The target is the ethyl tert-butyl ether degradation protein EthD from Hyphomicrobiales.

Target sequence: MIKSIALLTRKDGMTREEFLRHWVDDHAPMALSVPGLRRYVLSLIVDEPSRADIPDQQVQADGIAELWYDDKASMQQALESPEMKALRAHGAIFIGRIKMFITEEKVIIAGGQAA

Starting antibody Fv, with heavy (H:) and light (L:) chains each numbered sequentially: VH: EVQLVESGGGLVQPGGSLRLSCAASGYDLSKYFLHWVRQAPGKGLEWVGYNFAKRDYINYNEKFKGRFTISSDKSKNTAYLQMNSLRAEDTAVYYCSRFEFSKFKAYWGQGTLVTVSS VL: DIQMTQSPSSLSASVGDRVTITCRASQAISFLLAWYQQKPGKAPKLLIYSADTLETGVPSRFSGSGSGTDFTLTISSLQPEDFATYYCQELVRLPLTFGQGTKVEIK

Predicted structure:
Amino acid sequence: MIKSIALLTRKDGMTREEFLRHWVDDHAPMALSVPGLRRYVLSLIVDEPSRADIPDQQVQADGIAELWYDDKASMQQALESPEMKALRAHGAIFIGRIKMFITEEKVIIAGGQAA
Amino acid sequence: EVQLVESGGGLVQPGGSLRLSCAASGYDLSKYFLHWVRQAPGKGLEWVGYNFAKRDYINYNEKFKGRFTISSDKSKNTAYLQMNSLRAEDTAVYYCSRFEFSKFKAYWGQGTLVTVSS
Amino acid sequence: DIQMTQSPSSLSASVGDRVTITCRASQAISFLLAWYQQKPGKAPKLLIYSADTLETGVPSRFSGSGSGTDFTLTISSLQPEDFATYYCQELVRLPLTFGQGTKVEIK
Repeated sequence: MIKSIALLTRKDGMTREEFLRHWVDDHAPMALSVPGLRRYVLSLIVDEPSRADIPDQQVQADGIAELWYDDKASMQQALESPEMKALRAHGAIFIGRIKMFITEEKVIIAGGQAA
Repeated sequence: EVQLVESGGGLVQPGGSLRLSCAASGYDLSKYFLHWVRQAPGKGLEWVGYNFAKRDYINYNEKFKGRFTISSDKSKNTAYLQMNSLRAEDTAVYYCSRFEFSKFKAYWGQGTLVTVSS
Repeated sequence: DIQMTQSPSSLSASVGDRVTITCRASQAISFLLAWYQQKPGKAPKLLIYSADTLETGVPSRFSGSGSGTDFTLTISSLQPEDFATYYCQELVRLPLTFGQGTKVEIK
């Protein structure tokens, strides 16, 4: 399972409400027809806690997008699709900064059951 | 071959209700965006809303909030537009259309006329 | 909401003429714009998507250009079957919106 994680920062001069309207209301549904995309989650940041024992890392994000693919072939299929190209073009209208990570999940506790 | 056929239009009095149907053939309706678009006589096109049935996603033009309901029946490969509390200004040809946000190939039905006469 | 403004609202032209129709969005929509042709009593027909890409089966005399807020549909040599009303549509913000239309009539 391949997971892409994108940290999103809104454009300068945009309110958080404007960003969320662009991102949640307009942008996210465009992903529904992207081929090869298994799961898509918008993680809305509700708190940024600190630890007294570890210095903070300097990260500015207004939201986190999470995209899952079965494998690298499925991810490549999605990335090459007209649907993903449109989704990315739409994102550039309201996203001012982006940092992306491509990860492999090592699942320790599966969903629906406690360890 | 993809086809969309609307039905259920007709004459209705103000305050009345009408349910339009959009029968799809040649593809699985639930796997694509299905839009409702209307056109008043001699006027331009106005988006009503869409359904993406596979993910249970429905969005409406706020103008129709509370009066129009979009739904579908997968077993009949058919989408529906339930219109309540109809007004004279709802008189229009109603189209169903399959189109993606990013993509080529918009498919349109022939339209069905709804006339709301006071 | 995004307002889509087409110019002109109507025009008269002769077979063989070059016709240009413009569409302006009230805010940036990148290339997420489609052009439609509609004849009386018929459903709209997609001509161009993604601002500049011809739909399958559409004659090469049709072309689209633009990005951001200003878009153009061009018919390089008008044919008798091209007399119709043309609409642009943005695909960026709900509610999705169309331009008011441009009627192309025979001169």

Every structure and binding effect described here is computed, not measured.

## Variant 1: H:33

The substitution is F to I at position H:33 in CDR-H1, where the ring packs against target L32. Predicted binding is greatly reduced, and no reliable pose emerges. Isoleucine is also hydrophobic, so the position probably needs the reach or flat face of a ring. The starting design remains the baseline.

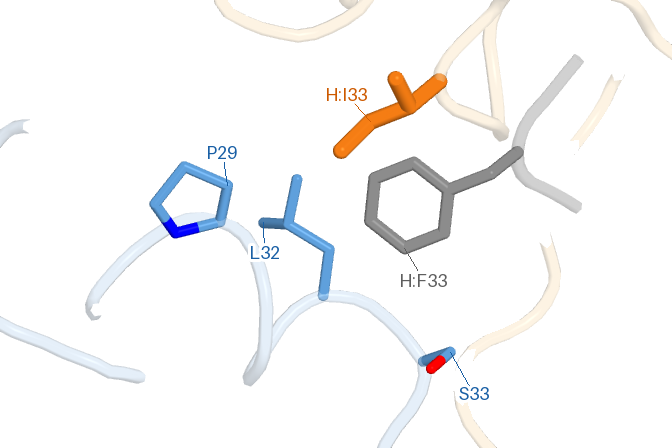
F to I at H:33 near target P29, L32 and S33, with the old side chain gray, the new one orange and target residues blue. Only one of the repeated predictions is pictured each time, with dashes for its possible hydrogen bonds; a bond that most other predictions lack is treated as absent in the text.

## Variant 2: L:93

R to Y at position L:93 replaces a CDR-L3 arginine that forms a salt bridge with target D26, hydrogen bonds to H22 and packs against R21 despite their like charge. The predicted effect is strongly negative. The complex cannot be placed with confidence, plausibly because a rigid, neutral ring cannot reproduce those polar interactions.

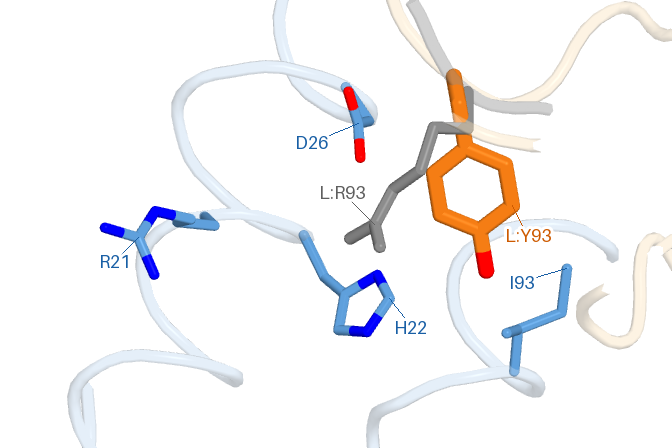
R to Y at L:93, with target R21, H22, D26 and I93.

## Variant 3: L:28

In CDR-L1, A to D at position L:28 changes a residue that only grazes target I93. Predicted binding is improved. Aspartate makes the same marginal contact, so the contacts do not explain the gain. This variant becomes the baseline.

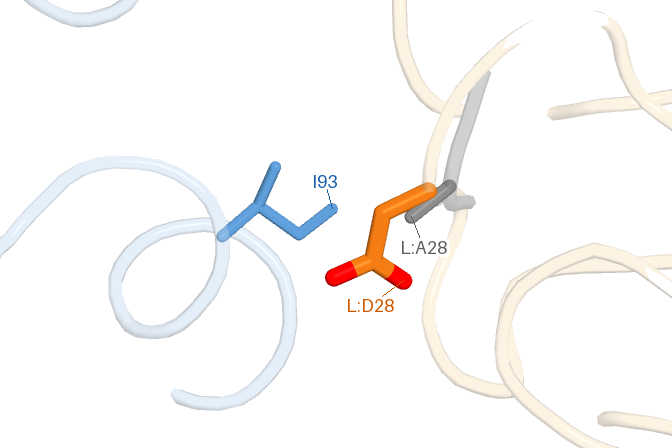
A to D at L:28, beside target I93.

## Variant 4: L:92

Next is V to W at position L:92 in CDR-L3. Valine packs against target H90 and I93, and its backbone hydrogen bonds to H90. The substitution is predicted to weaken binding sharply, leaving no dependable pose. The loop lies close to the target helix here and probably has no room for an indole.

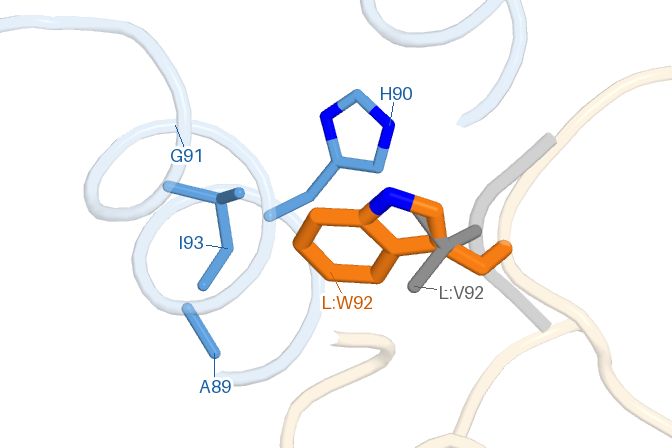
V to W at L:92, with target A89, H90 and I93.

## Variant 5: L:93

R to N at position L:93 exchanges the arginine that engages target R21, H22 and D26 for a short amide. The predicted effect is negative, though milder than with tyrosine. Asparagine still packs against D26 but loses the salt bridge, the hydrogen bond and the R21 contact. Both replacements suggest that arginine's length and charge matter.

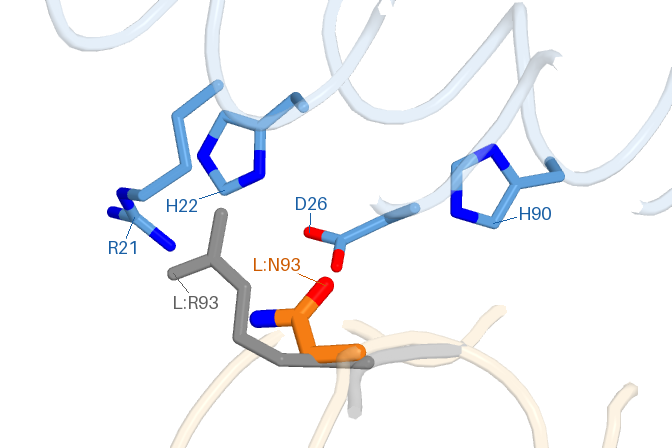
N replacing R at L:93, with target R21, H22, D26 and H90.

## Variant 6: H:102

The CDR-H3 serine that rests on target P82 is replaced, S to D at position H:102. Predicted binding is essentially unchanged. Aspartate keeps that contact but brings its charge near target E83, and it gains no partner. The baseline keeps serine.

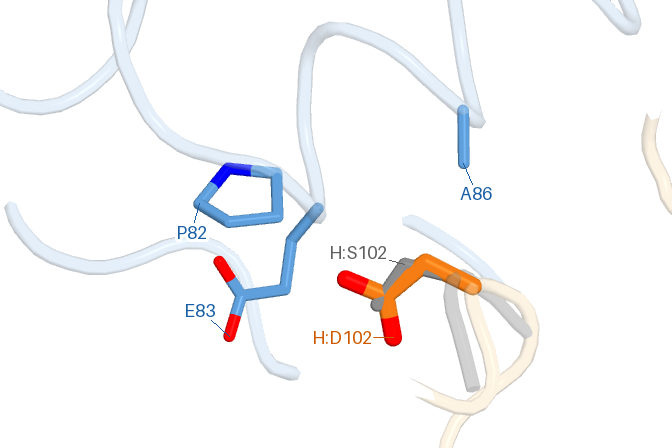
S to D at H:102, near target P82, E83 and A86.

## Variant 7: H:55

R to I at position H:55 alters a CDR-H2 residue that packs against target L32. Predicted binding falls steeply, and the pose becomes uncertain. Although isoleucine seems a natural partner for leucine, its short, branched side chain may lack arginine's reach, and it offers no polar tip.

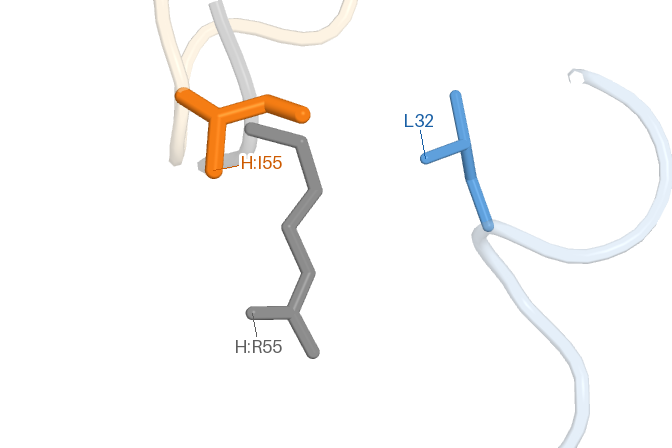
R to I at H:55 beside target L32, with the variant overlaid on the earlier design's pose.

## Variant 8: L:28, L:30, L:32 and L:92

This variant combines D to A at position L:28, S to I at L:30, L to I at L:32 and V to F at L:92. In the baseline, L:D28 brushes target I93, L:S30 packs on it, L:L32 contacts A86 and H90, and L:V92 contacts H90 and I93. The predicted effect is strongly negative, with no trustworthy pose. Crowding at L:92 would fit the tryptophan result, but no single substitution can be blamed.

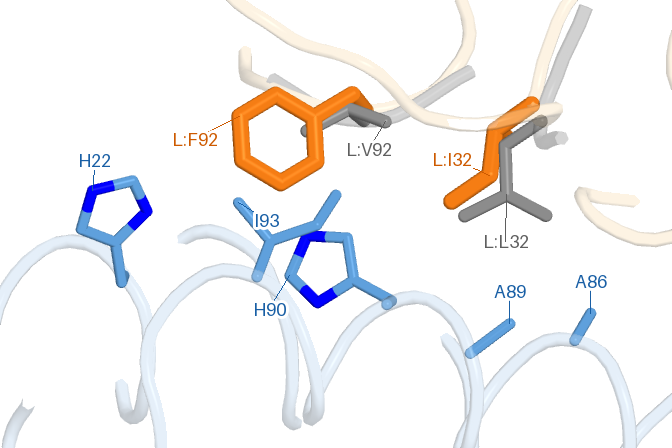
V to F at L:92 and L to I at L:32, with target H22, A86, A89, H90 and I93.

## Variant 9: H:102, L:32, L:92 and L:94

Here the substitutions are S to Y at position H:102, L to I at L:32, V to E at L:92 and L to R at L:94. The first three original residues touch target P82, A86, H90 and I93 between them, while the L:L94 backbone hydrogen bonds to R21 and D26. Together they are predicted to weaken binding greatly. No clear pose results, and the effects of added bulk and added charge cannot be separated.

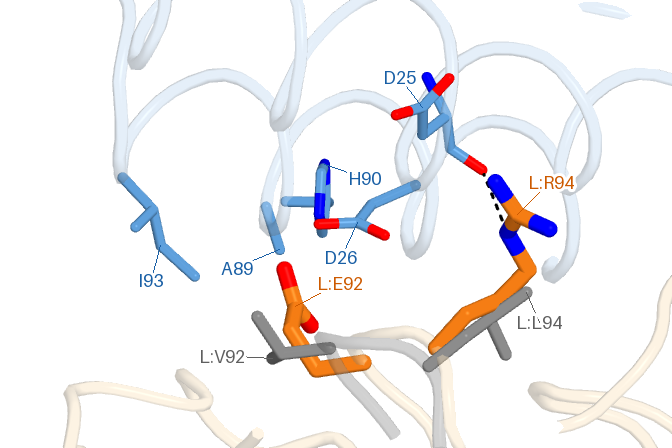
V to E at L:92 and L to R at L:94, with target D25, D26, A89, H90 and I93.

## Variant 10: H:33

F to N at position H:33 puts a polar side chain where the baseline ring packs against target L32 and S33. Predicted binding is much reduced, and the model settles on no convincing pose. As with isoleucine, losing the broad aromatic surface is the likely cause.

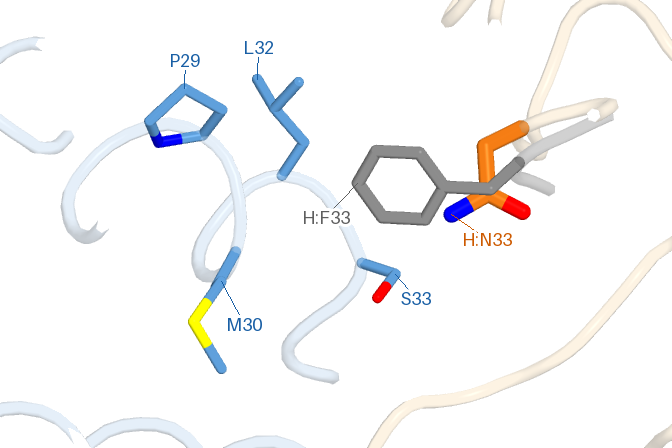
F to N at H:33, superimposed on the earlier design's pose, with target P29, M30, L32 and S33.

## Variant 11: L:32

With L to D at position L:32, an acid replaces the CDR-L1 leucine lying against target A86 and H90. The predicted effect is large and negative. No pose is well supported, probably because leucine's packing is lost and a carboxylate is costly to bury there.

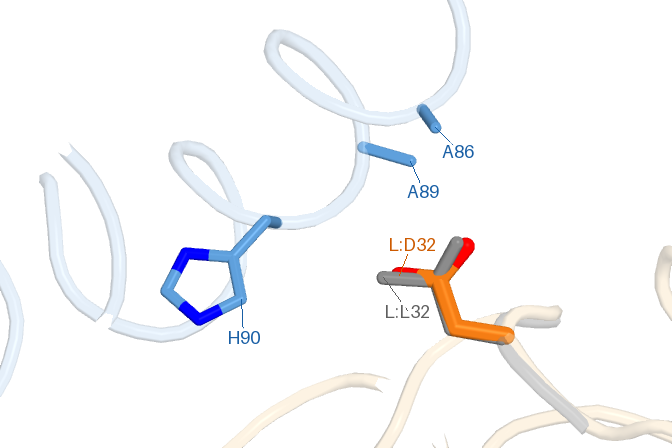
L to D at L:32, laid onto the earlier design's pose, with target A86, A89 and H90.

## Variant 12: H:101

F to R at position H:101 changes the CDR-H3 ring that packs against target M30. Predicted binding stays about level. Arginine keeps the M30 contact and hydrogen bonds to the backbone of D26, while H:F104 gains contact with P82. Its aliphatic stem apparently stands in for the ring, without net benefit, so phenylalanine stays.

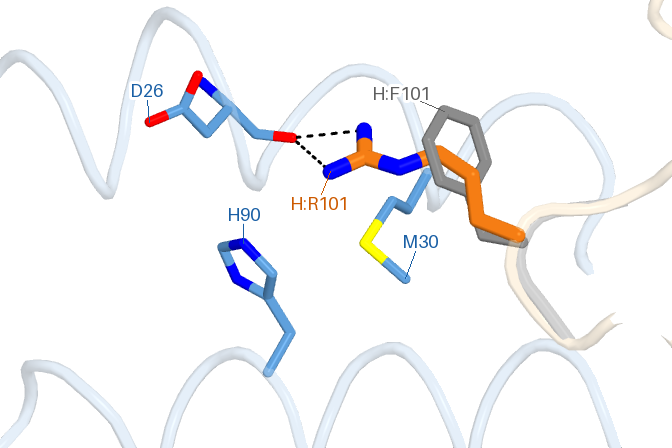
F to R at H:101, with target D26, M30 and H90.

## Variant 13: H:33, H:57, H:105 and L:92

The substitutions are F to W at position H:33, Y to F at H:57, K to S at H:105 and V to A at L:92. Beforehand, H:F33 packs on target L32 and S33, H:Y57 on P29 and L32, and L:V92 on H90 and I93, while H:K105 has no consistent contact. The combination is predicted to strengthen binding and becomes the baseline.

H:W33 extends the packing to P29 and hydrogen bonds to S33, while H:E100 loses its own bond to S33. H:F57 keeps tyrosine's contacts, and H:S105 makes no lasting ones. L:A92 gives up side-chain packing but retains the backbone bond to H90. Elsewhere, H:R55 gains a hydrogen bond to the backbone of target L32, and L:R93 adds packing on H22. The larger ring at H:33 is a plausible contributor, although no variant isolates it.

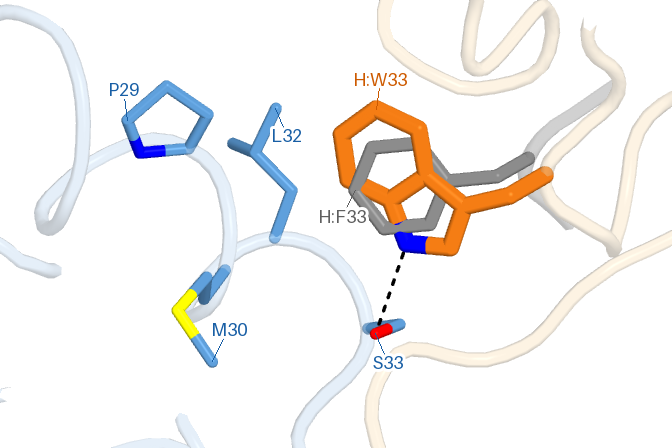
F to W at H:33, with target P29, M30, L32 and S33.

## Variant 14: H:52, L:28, L:29 and L:94

F to I at position H:52 accompanies D to W at L:28, I to F at L:29 and L to T at L:94. In the current baseline, H:F52 packs on target L32 and S33, and L:D28 forms a salt bridge with K11 and packs on I93. L:I29 skims I93, and the L:L94 backbone bonds to D26. Predicted binding is severely reduced, with no credible pose. The lost ring, the lost salt bridge or a crowded CDR-L1 could each contribute.

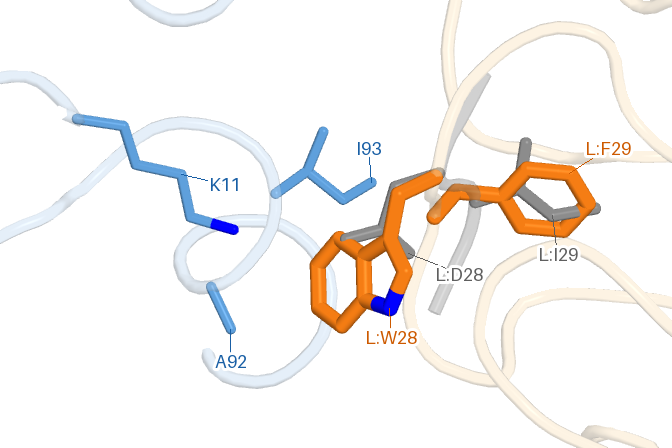
D to W at L:28 and I to F at L:29, with target K11, A92 and I93.

## Variant 15: L:31

F to N at position L:31 replaces a CDR-L1 ring that packs against target A89. The predicted effect is positive. Asparagine makes only glancing contact with A89, so its contacts do not account for the gain, though a smaller residue may let the loop sit more comfortably. This variant becomes the baseline.

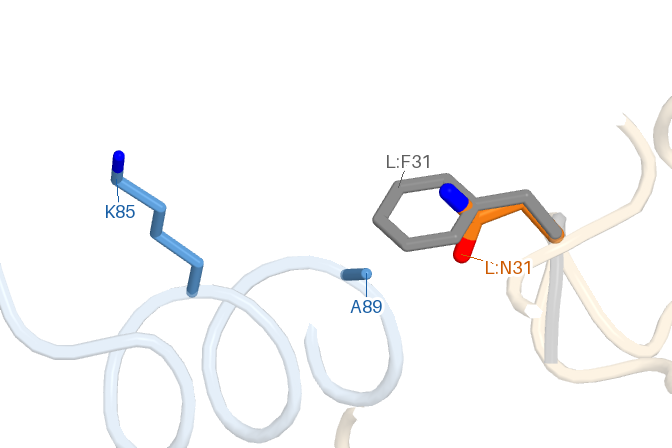
F to N at L:31, near target K85 and A89.

## What the target favors

Variant 15 is the best design overall, with a confidently modelled interface and predicted binding far stronger than at the start. It carries H:W33, H:F57, H:S105, L:D28, L:N31 and L:A92.

Final sequence: VH: EVQLVESGGGLVQPGGSLRLSCAASGYDLSKYWLHWVRQAPGKGLEWVGYNFAKRDFINYNEKFKGRFTISSDKSKNTAYLQMNSLRAEDTAVYYCSRFEFSKFSAYWGQGTLVTVSS VL: DIQMTQSPSSLSASVGDRVTITCRASQDISNLLAWYQQKPGKAPKLLIYSADTLETGVPSRFSGSGSGTDFTLTISSLQPEDFATYYCQELARLPLTFGQGTKVEIK

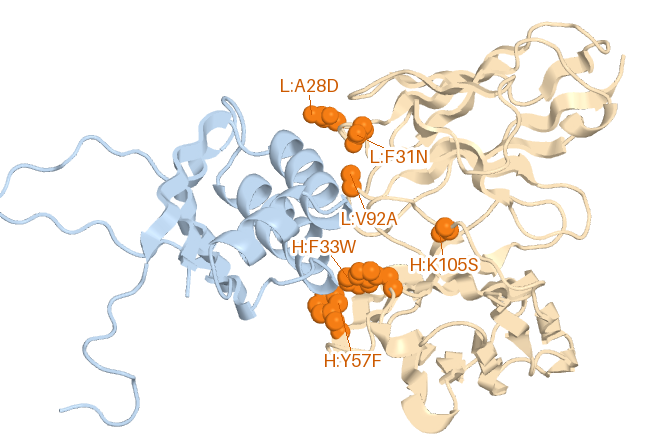
The final complex, with the target pale blue, the binder pale orange and side chains that differ from the start as orange spheres.

Around target P29, L32 and S33, the predictions favor an aromatic cluster of H:W33, H:F52 and H:F57, with H:R55 reaching the backbone of L32. H:33 appears to need a large ring and H:55 a long side chain. Nearby, H:101 accepts phenylalanine or arginine against M30, and H:102 accepts serine or aspartate against P82.

At target H22 and D26, they favor arginine at L:93, supported by the L:94 backbone. Along the helix carrying A89, H90 and I93, they favor leucine at L:32, a small residue at L:92 with its backbone bonded to H90, and compact polar residues in CDR-L1: L:D28, L:S30 and L:N31. The L:D28 salt bridge to K11 is absent from the final model and should not be relied on.

The predictions argue against smaller nonaromatic residues at H:33, isoleucine at H:55, neutral replacements at L:93, an acid at L:32 and bulk at L:92. Substitutions tried only in unfavorable combinations, including those at H:52 and L:94, remain individually unresolved.